# Mutations in a nanobody against Pathogenicity locus

Target, Pathogenicity locus: MKDALLDLGYERVGDLRGADPEKMYADLCRQRKAAVDRCVLYVFRCAVYFASQTVHDPELLKWWRWKDKPAREASE

Starting nanobody, numbered sequentially along the chain: QVQLQESGGGLVQAGGSLRLSCAASGNSFEDLSLGWYRQAPGKEREFVAGILLDLTLYADSVKGRFTISRDNAKNTVYLQMNSLKPEDTAVYYCAAASEDDDDSYWGQGTQVTVSS

Computed backbone of the complex, before any changes:
Amino acid sequence: MKDALLDLGYERVGDLRGADPEKMYADLCRQRKAAVDRCVLYVFRCAVYFASQTVHDPELLKWWRWKDKPAREASE
Amino acid sequence: QVQLQESGGGLVQAGGSLRLSCAASGNSFEDLSLGWYRQAPGKEREFVAGILLDLTLYADSVKGRFTISRDNAKNTVYLQMNSLKPEDTAVYYCAAASEDDDDSYWGQGTQVTVSS
Repeated sequence: MKDALLDLGYERVGDLRGADPEKMYADLCRQRKAAVDRCVLYVFRCAVYFASQTVHDPELLKWWRWKDKPAREASE
Repeated sequence: QVQLQESGGGLVQAGGSLRLSCAASGNSFEDLSLGWYRQAPGKEREFVAGILLDLTLYADSVKGRFTISRDNAKNTVYLQMNSLKPEDTAVYYCAAASEDDDDSYWGQGTQVTVSS
């Protein structure tokens, strides 16, 4: 099992426009019948966000900026 | 702190192939997020391909013609470019991002020219 984006049918930036990264992660876990490293979800969030942008500067590469926000769960 | 050096550019006829290489030095290569960008004269620099974690992503314009890969033993990222078109003519830049310092790094660029 190699590239999670390819396994879900995403190869190009245009394939990600309008996609839901949380659903993508859930579908991947279901397909693999296992919990997948959450860093993969962070990559999905990053890639989907930048797929909707007209400029893809090197911020696209910084998938780690898309981690969960623990404080959000506490305040809601 | 990462230094990047591209190589492999040149002049090629339409329909041809080139393989670009980007050697990285400095921090741990295996932890880098890697990409290729390009800039044609008079245009904005655009994303071509990237490896984020172990996942690959491509610009729409390369339509399965380009393949990004890396060799951790050689600290090198590659861009295999097949079925080249004149509109692929640009300066190609290697890019890396490091989680350790949350910063981005660029190579000097290598010219690719595709003649019709």

All structures and mutational effects described here are computed predictions, not measurements.

## Design 1: threonine 56 to glutamate

With glutamate at position 56 in CDR2, predicted affinity falls. Thr56 hydrogen-bonds to target Asp3 through both backbone and side chain, whereas Glu56 only grazes target Lys2 and Val13. The binder shifts and loses hydrogen bonds to target His56 and Leu61. A longer, acidic side chain probably sits poorly beside Asp3. The starting design remains the incumbent.

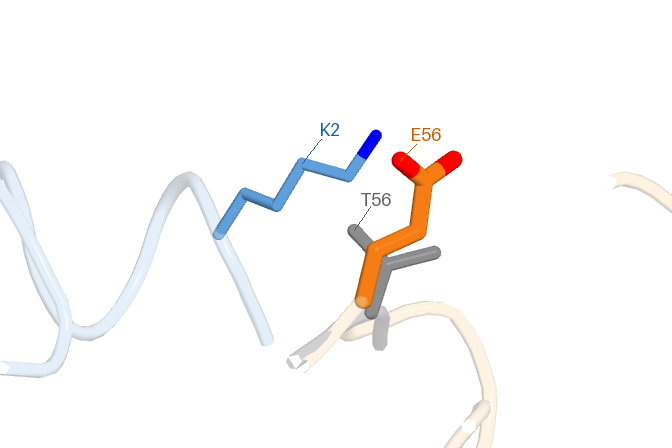
Threonine 56 (gray) to glutamate (orange) near target Lys2 (blue), with the old binder superposed on the new pose. Dashes in these pictures mark polar contacts in a single prediction; the discussion ignores those that don't recur across predictions.

## Design 2: leucine 52 to arginine, aspartate 102 to leucine

Arginine in CDR2 and leucine in CDR3 make predicted affinity fall sharply, and the binder cannot be placed reliably. In the incumbent, Leu52 lies against target Val43, Leu61 and Trp63, while Asp102 hydrogen-bonds to target Trp64 and pairs with Arg65. Burying a charge or losing these polar bonds could each be responsible.

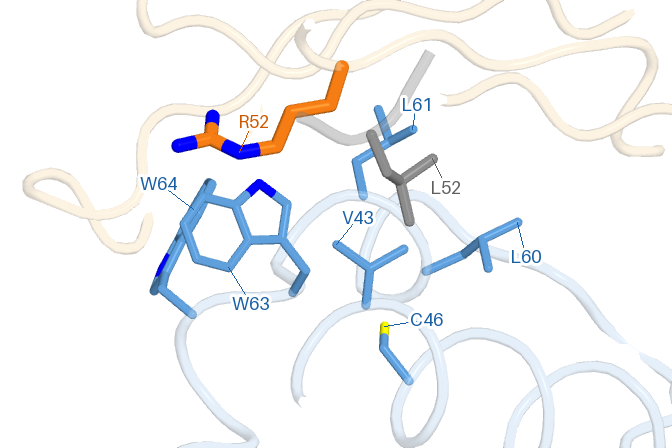
Leucine 52 to arginine, overlaid on the earlier pose, near target Val43, Leu61 and Trp63.

## Design 3: aspartate 54 to serine, glutamate 99 to arginine

Predicted affinity rises with serine in CDR2 and arginine in CDR3, and both are carried forward. Arg99 gives up a salt bridge to target Lys67 but lies against target Trp63 as well as Trp64, aromatic partners that suit a guanidinium group. Ser54 makes little contact but removes a negative charge near target Asp3. Either mutation may account for the gain.

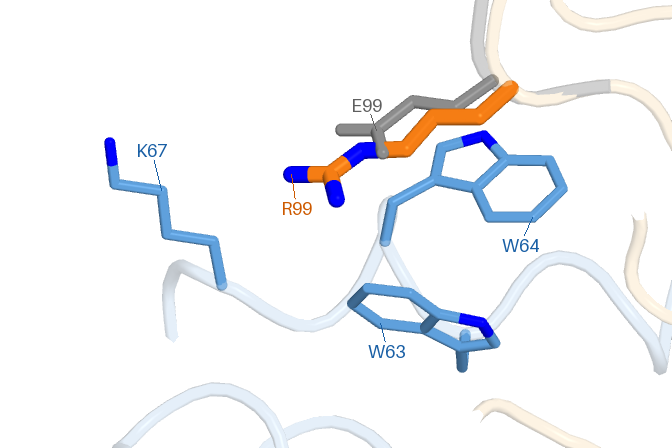
Glutamate 99 to arginine, with target Trp63, Trp64 and Lys67.

## Design 4: leucine 55 to aspartate

When CDR2 position 55 becomes aspartate, predicted affinity rises, giving a new incumbent. Leu55 touches target Ala4, Leu5, Val43 and Phe44. Asp55 loses Phe44 but hydrogen-bonds to the Ala4 backbone, and binder Asp60 gains a salt bridge to target Arg12. These polar gains apparently outweigh the like charge of nearby target Asp3.

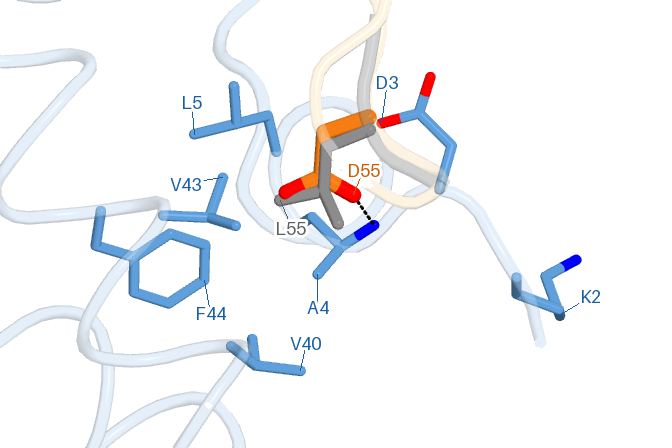
Leucine 55 to aspartate, with target Asp3, Ala4, Leu5 and Phe44.

## Design 5: aspartate 55 to leucine, aspartate 102 to arginine

Restoring Leu55 while introducing Arg102 brings a large fall in predicted affinity. Leu55 regains target Phe44 but forfeits the hydrogen bond to Ala4. Arg102 keeps its backbone bond to target Lys62, yet loses the salt bridges to Lys62 and Arg65 and the hydrogen bond to Trp64. A positive charge probably suits this basic patch poorly, though both mutations may contribute.

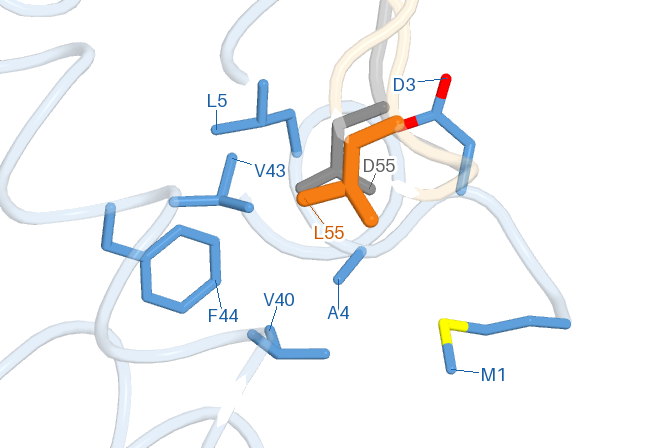
Aspartate 55 to leucine, with target Ala4, Leu5, Val43 and Phe44.

## Design 6: threonine 56 to valine, leucine 57 to serine, serine 104 to asparagine

Predicted affinity falls steeply with Val56 and Ser57 in CDR2 and Asn104 in CDR3, and no dependable complex emerges. Valine lacks the hydroxyl that bonds to target Asp3, and serine is probably too small to replace Leu57 against target Val13, Leu16 and Phe50. The hydrogen bond from Ser104 to target Glu59 may also suffer.

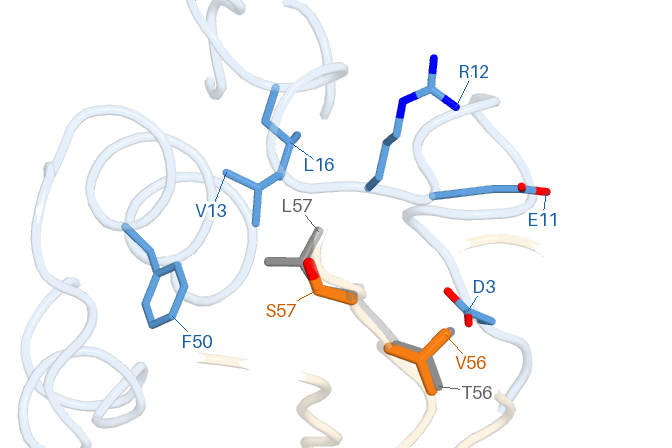
Leucine 57 to serine and threonine 56 to valine, overlaid on the earlier pose, near target Asp3, Val13, Leu16 and Phe50.

## Design 7: aspartate 31 to leucine, alanine 97 to tyrosine

With leucine in CDR1 and tyrosine in CDR3, predicted affinity falls far below the incumbent's, and the binding mode becomes uncertain. Asp31 only brushes target Trp64, but Ala97 nestles against target Leu61, Lys62 and Trp64. A tyrosine ring may not fit there, although its effect is not isolated.

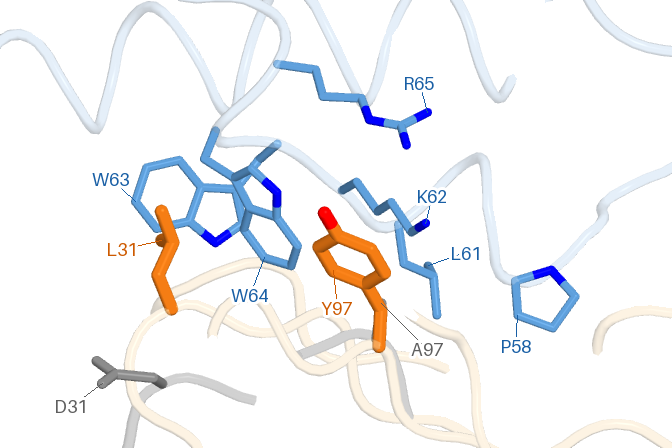
Alanine 97 to tyrosine and aspartate 31 to leucine, overlaid on the earlier pose, near target Leu61, Lys62 and Trp64.

## Design 8: leucine 34 to tryptophan, aspartate 55 to asparagine, alanine 97 to serine

Predicted affinity rises with these mutations, one in each CDR, and all three pass into the incumbent. Asn55 hydrogen-bonds to the backbone of target Leu5 as well as Ala4, without placing a like charge beside Asp3. Ser97 stays small and adds a hydrogen bond to the backbone of target Pro58. Trp34, like the leucine it replaces, scarcely reaches target Leu61. The polar changes offer a plausible explanation, but no single mutation can be credited.

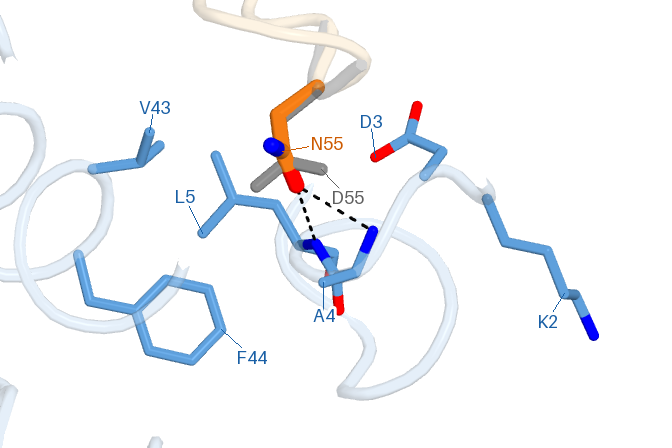
Aspartate 55 to asparagine, with target Asp3, Ala4, Leu5 and Val43.

## Design 9: leucine 52 to isoleucine, leucine 53 to glutamate, serine 54 to aspartate

Changing these consecutive CDR2 residues makes predicted affinity fall sharply. Ile52 still meets target Leu61 and Trp63. Glu53 retains target Cys39, Val43 and Trp63, but brings a carboxylate to that nonpolar surface, which is probably costly. Asp54 loses the hydrogen bond that Ser54 makes to the backbone of target Met1.

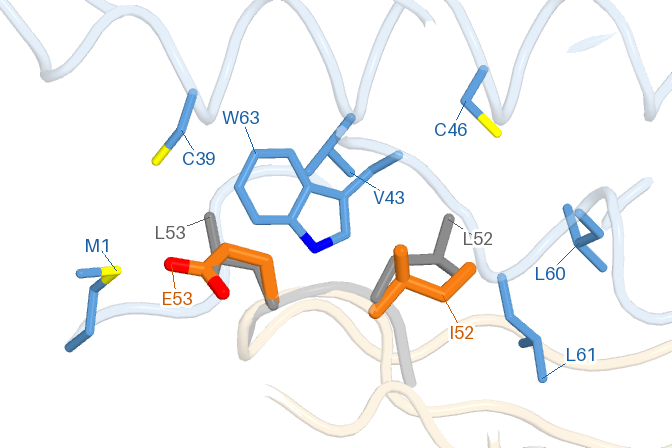
Leucine 52 to isoleucine and leucine 53 to glutamate, with target Cys39, Val43, Leu61 and Trp63.

## Design 10: serine 33 to leucine, serine 104 to valine

A large fall in predicted affinity follows from Leu33 in CDR1 with Val104 in CDR3, and the pose is unreliable. Ser33 hydrogen-bonds to the backbone of target Leu61, which a leucine side chain cannot do. Ser104 is peripheral in the incumbent, so position 33 is the likelier, though unproven, cause.

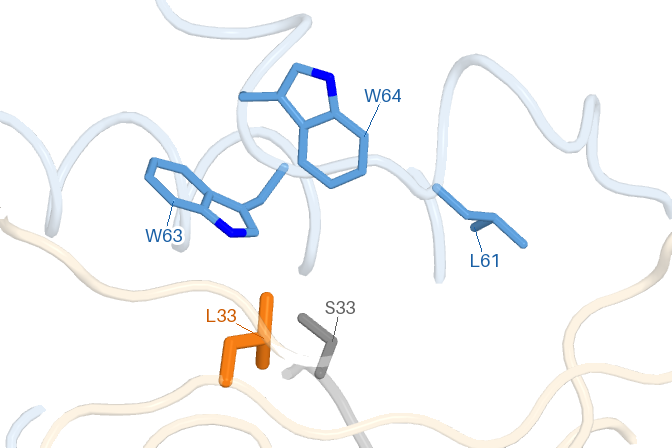
Serine 33 to leucine, with target Leu61, Trp63 and Trp64.

## Design 11: serine 33 to threonine, asparagine 55 to leucine, arginine 99 to glutamate

Predicted affinity falls markedly when Thr33 accompanies a return to Leu55 and Glu99. Thr33 trades the hydrogen bond to target Leu61 for one to Trp63. Leu55 loses the bonds to the backbone of target Ala4 and Leu5, and Glu99 no longer reaches target Trp63. Undoing parts of earlier gains may explain much of the decline.

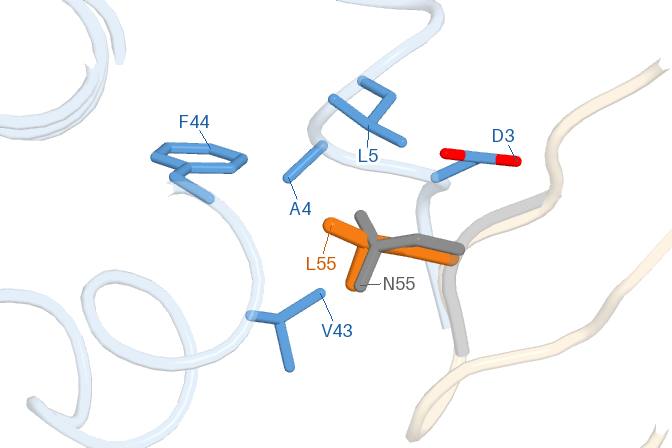
Asparagine 55 to leucine, with target Ala4, Leu5, Val43 and Phe44.

## Design 12: tryptophan 34 to aspartate, aspartate 102 to tyrosine, serine 104 to alanine

With Asp34, Tyr102 and Ala104, predicted affinity falls steeply. Tyr102 keeps only the backbone bond to target Lys62, losing Trp64 and Arg65. Closer contact between Ala104 and target Pro58 and Glu59 evidently does not compensate. Asp34 has no consistent target partner, so contacts do not reveal its role.

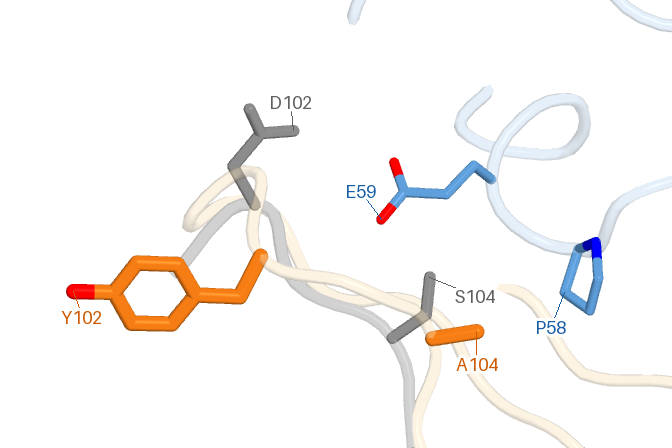
Aspartate 102 to tyrosine and serine 104 to alanine, with target Pro58 and Glu59 and the old binder superposed on the new pose.

## Design 13: asparagine 55 to histidine, threonine 56 to tryptophan, serine 104 to tyrosine

These three aromatic replacements produce a large fall in predicted affinity. His55 keeps the hydrogen bond to target Ala4 but not to Leu5, and Trp56 rests on target Asp3 without either of threonine's hydrogen bonds. Tyr104 adds packing against target Pro58 and Lys62. Extra bulk appears to be a poor substitute for the polar bonds of CDR2.

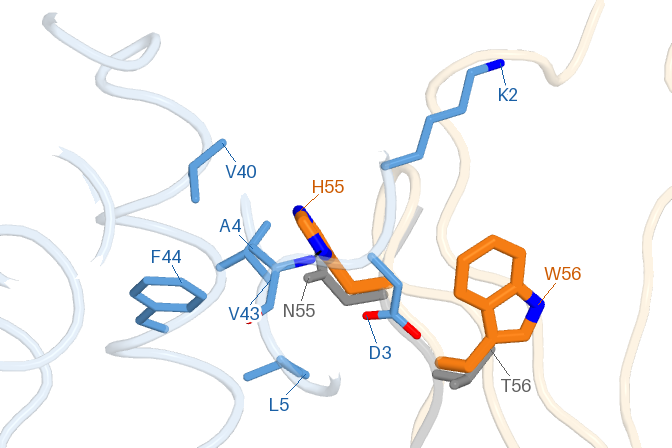
Asparagine 55 to histidine and threonine 56 to tryptophan, with target Asp3, Ala4 and Leu5.

## Design 14: aspartate 31 to methionine, serine 97 to tryptophan, arginine 99 to tryptophan

Predicted affinity falls heavily with Met31, Trp97 and Trp99, leaving the binder's placement unresolved. Asp31 is marginal to the interface, whereas Ser97 bonds to target Pro58 and Arg99 lies on target Trp63 and Trp64. Crowding at position 97 would agree with design 7, but neither design tests it alone.

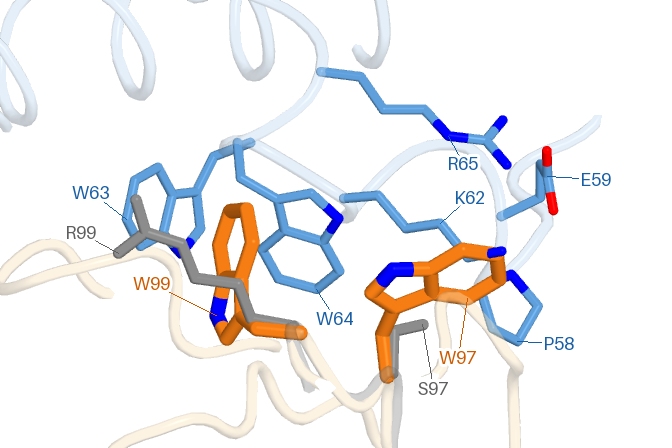
Serine 97 and arginine 99 to tryptophan, overlaid on the earlier pose, near target Pro58, Trp63 and Trp64.

## Design 15: glycine 35 to tyrosine, aspartate 102 to tryptophan, aspartate 103 to glutamine

With Tyr35 in CDR1 and Trp102 and Gln103 in CDR3, predicted affinity falls sharply and no trustworthy pose results. Gly35 and Asp103 only skim target Leu61 and Lys62, respectively. Removing the charge that pairs with target Arg65 is one likely cost, and a ring in place of glycine may be another.

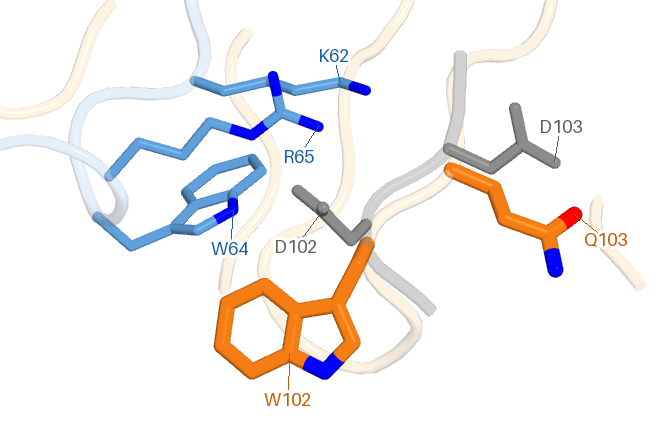
Aspartate 102 to tryptophan and aspartate 103 to glutamine, overlaid on the earlier pose, near target Lys62, Trp64 and Arg65.

## Design 16: serine 33 to methionine, serine 54 to tryptophan, tyrosine 58 to tryptophan

Enlarging these CDR1 and CDR2 side chains makes predicted affinity fall substantially. Met33 and Trp54 still touch target Leu61 and Met1, respectively, but lose the serines' hydrogen bonds to them. Trp58 preserves backbone pairing with target Glu11 and Val13. The lost bonds, including one from binder Tyr37 to target His56, plausibly explain the result.

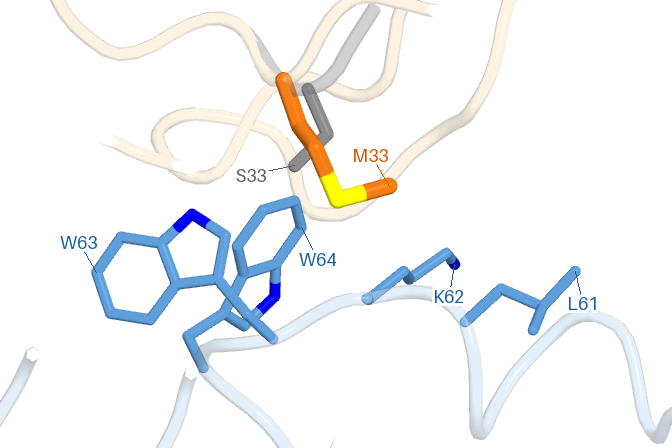
Serine 33 to methionine, with target Leu61, Lys62, Trp63 and Trp64.

## Design 17: leucine 53 to isoleucine, serine 54 to methionine, tyrosine 58 to tryptophan

Predicted affinity falls steeply with Ile53, Met54 and Trp58 in CDR2. Ile53 loses contact with target Met1, and Met54 no longer hydrogen-bonds to it. Trp58 keeps backbone pairing with target Val13 but not Glu11. These modest changes may add up, though none clearly explains so large an effect.

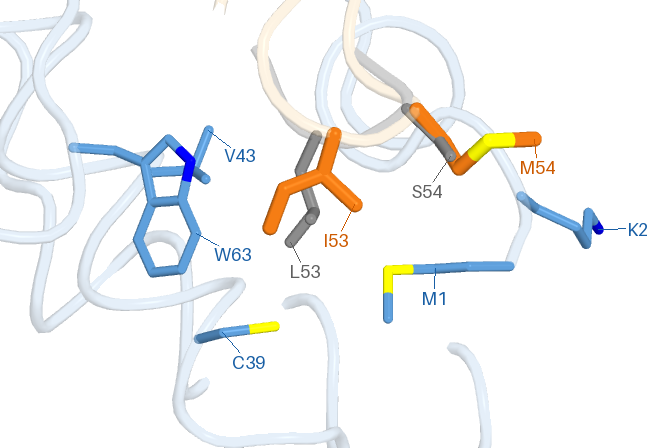
Leucine 53 to isoleucine and serine 54 to methionine, with target Met1, Cys39, Val43 and Trp63.

## Design 18: leucine 53 to glutamate, serine 97 to alanine, arginine 99 to phenylalanine

Combining Glu53, Ala97 and Phe99 causes a large fall in predicted affinity, and the complex is too uncertain to interpret. As in design 9, a charge replaces the leucine facing target Cys39, Val43 and Trp63. Losing the Ser97 hydroxyl near target Pro58, or Arg99 beside the target tryptophans, may add to the cost.

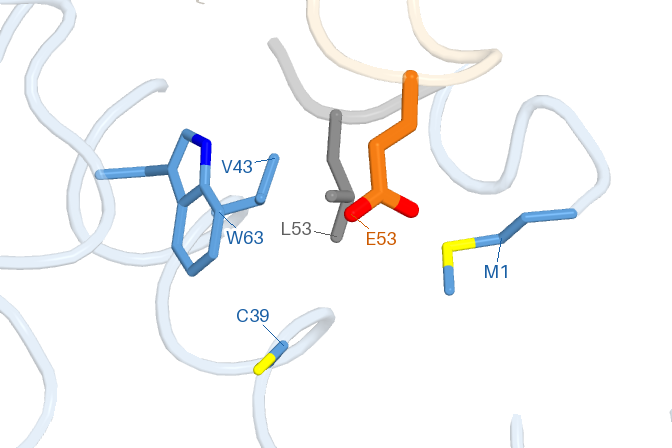
Leucine 53 to glutamate, overlaid on the earlier pose, near target Met1, Cys39, Val43 and Trp63.

## Design 19: glycine 35 to tryptophan

With tryptophan at CDR1 position 35, predicted affinity falls sharply. Gly35 hardly contacts target Leu61. Trp35 reaches target Phe50, but binder Ser33 and Tyr37 lose their hydrogen bonds to target Leu61 and His56. The ring probably wedges apart surfaces that glycine allows to meet.

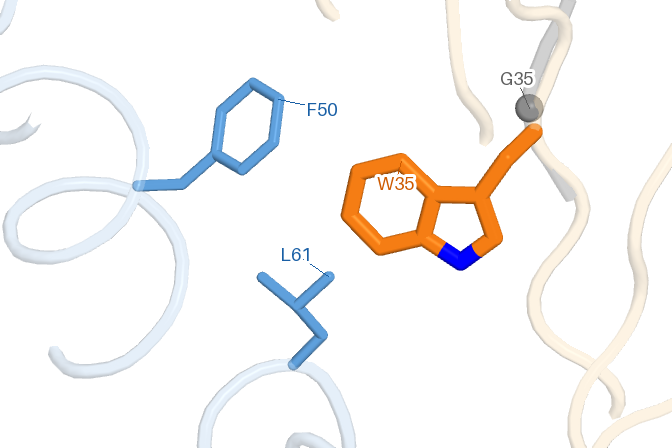
Glycine 35 to tryptophan, with target Phe50 and Leu61.

## The resulting nanobody

Design 8 is the best overall, with a confidently modelled interface and a predicted affinity far above that of the start. It carries leucine 34 to tryptophan, aspartate 54 to serine, leucine 55 to asparagine, alanine 97 to serine and glutamate 99 to arginine.

Final sequence: QVQLQESGGGLVQAGGSLRLSCAASGNSFEDLSWGWYRQAPGKEREFVAGILLSNTLYADSVKGRFTISRDNAKNTVYLQMNSLKPEDTAVYYCAASSRDDDDSYWGQGTQVTVSS

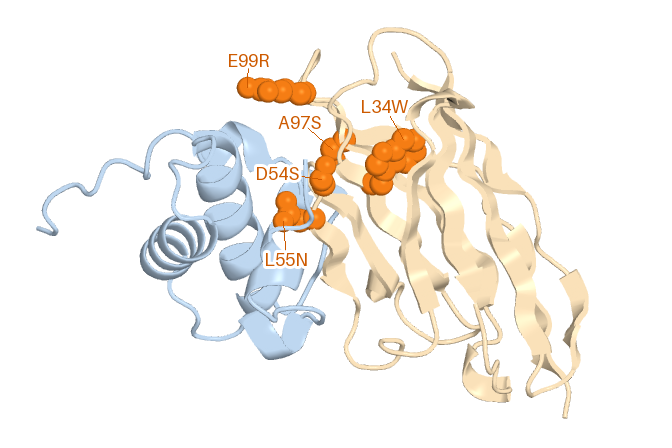
The final complex, with the target pale blue, the binder pale orange and side chains that differ from the start as orange spheres.

## What the predictions favor

The predictions favor a CDR2 that combines nonpolar packing with compact hydrogen-bonding side chains. Leu52 and Leu53 cover the target surface around Val43, Leu61 and Trp63, and Leu57 covers target Val13, Leu16 and Phe50. Between them, Ser54, Asn55 and Thr56 bond to the target's N-terminal segment, largely through its backbone, while Tyr58 pairs with target Glu11 and Val13.

Along the target stretch from Pro58 to Arg65, the favored binder has small hydroxyl side chains at 33 and 97, glycine at 35, arginine at 99 against the tryptophans, and aspartate at 102 opposite Arg65. Framework residues Tyr37, Phe47 and Trp106 add packing, and binder Asp60 and Lys63 add salt bridges, although none of these is varied.

The predictions most directly disfavor glutamate at 56 and tryptophan at 35, each tested alone. With less certainty, the combined mutations argue against a negative charge at 53, bulk at 33 or 97, loss of the acid at 102, and trading hydrogen bonds to the target backbone for extra nonpolar contact.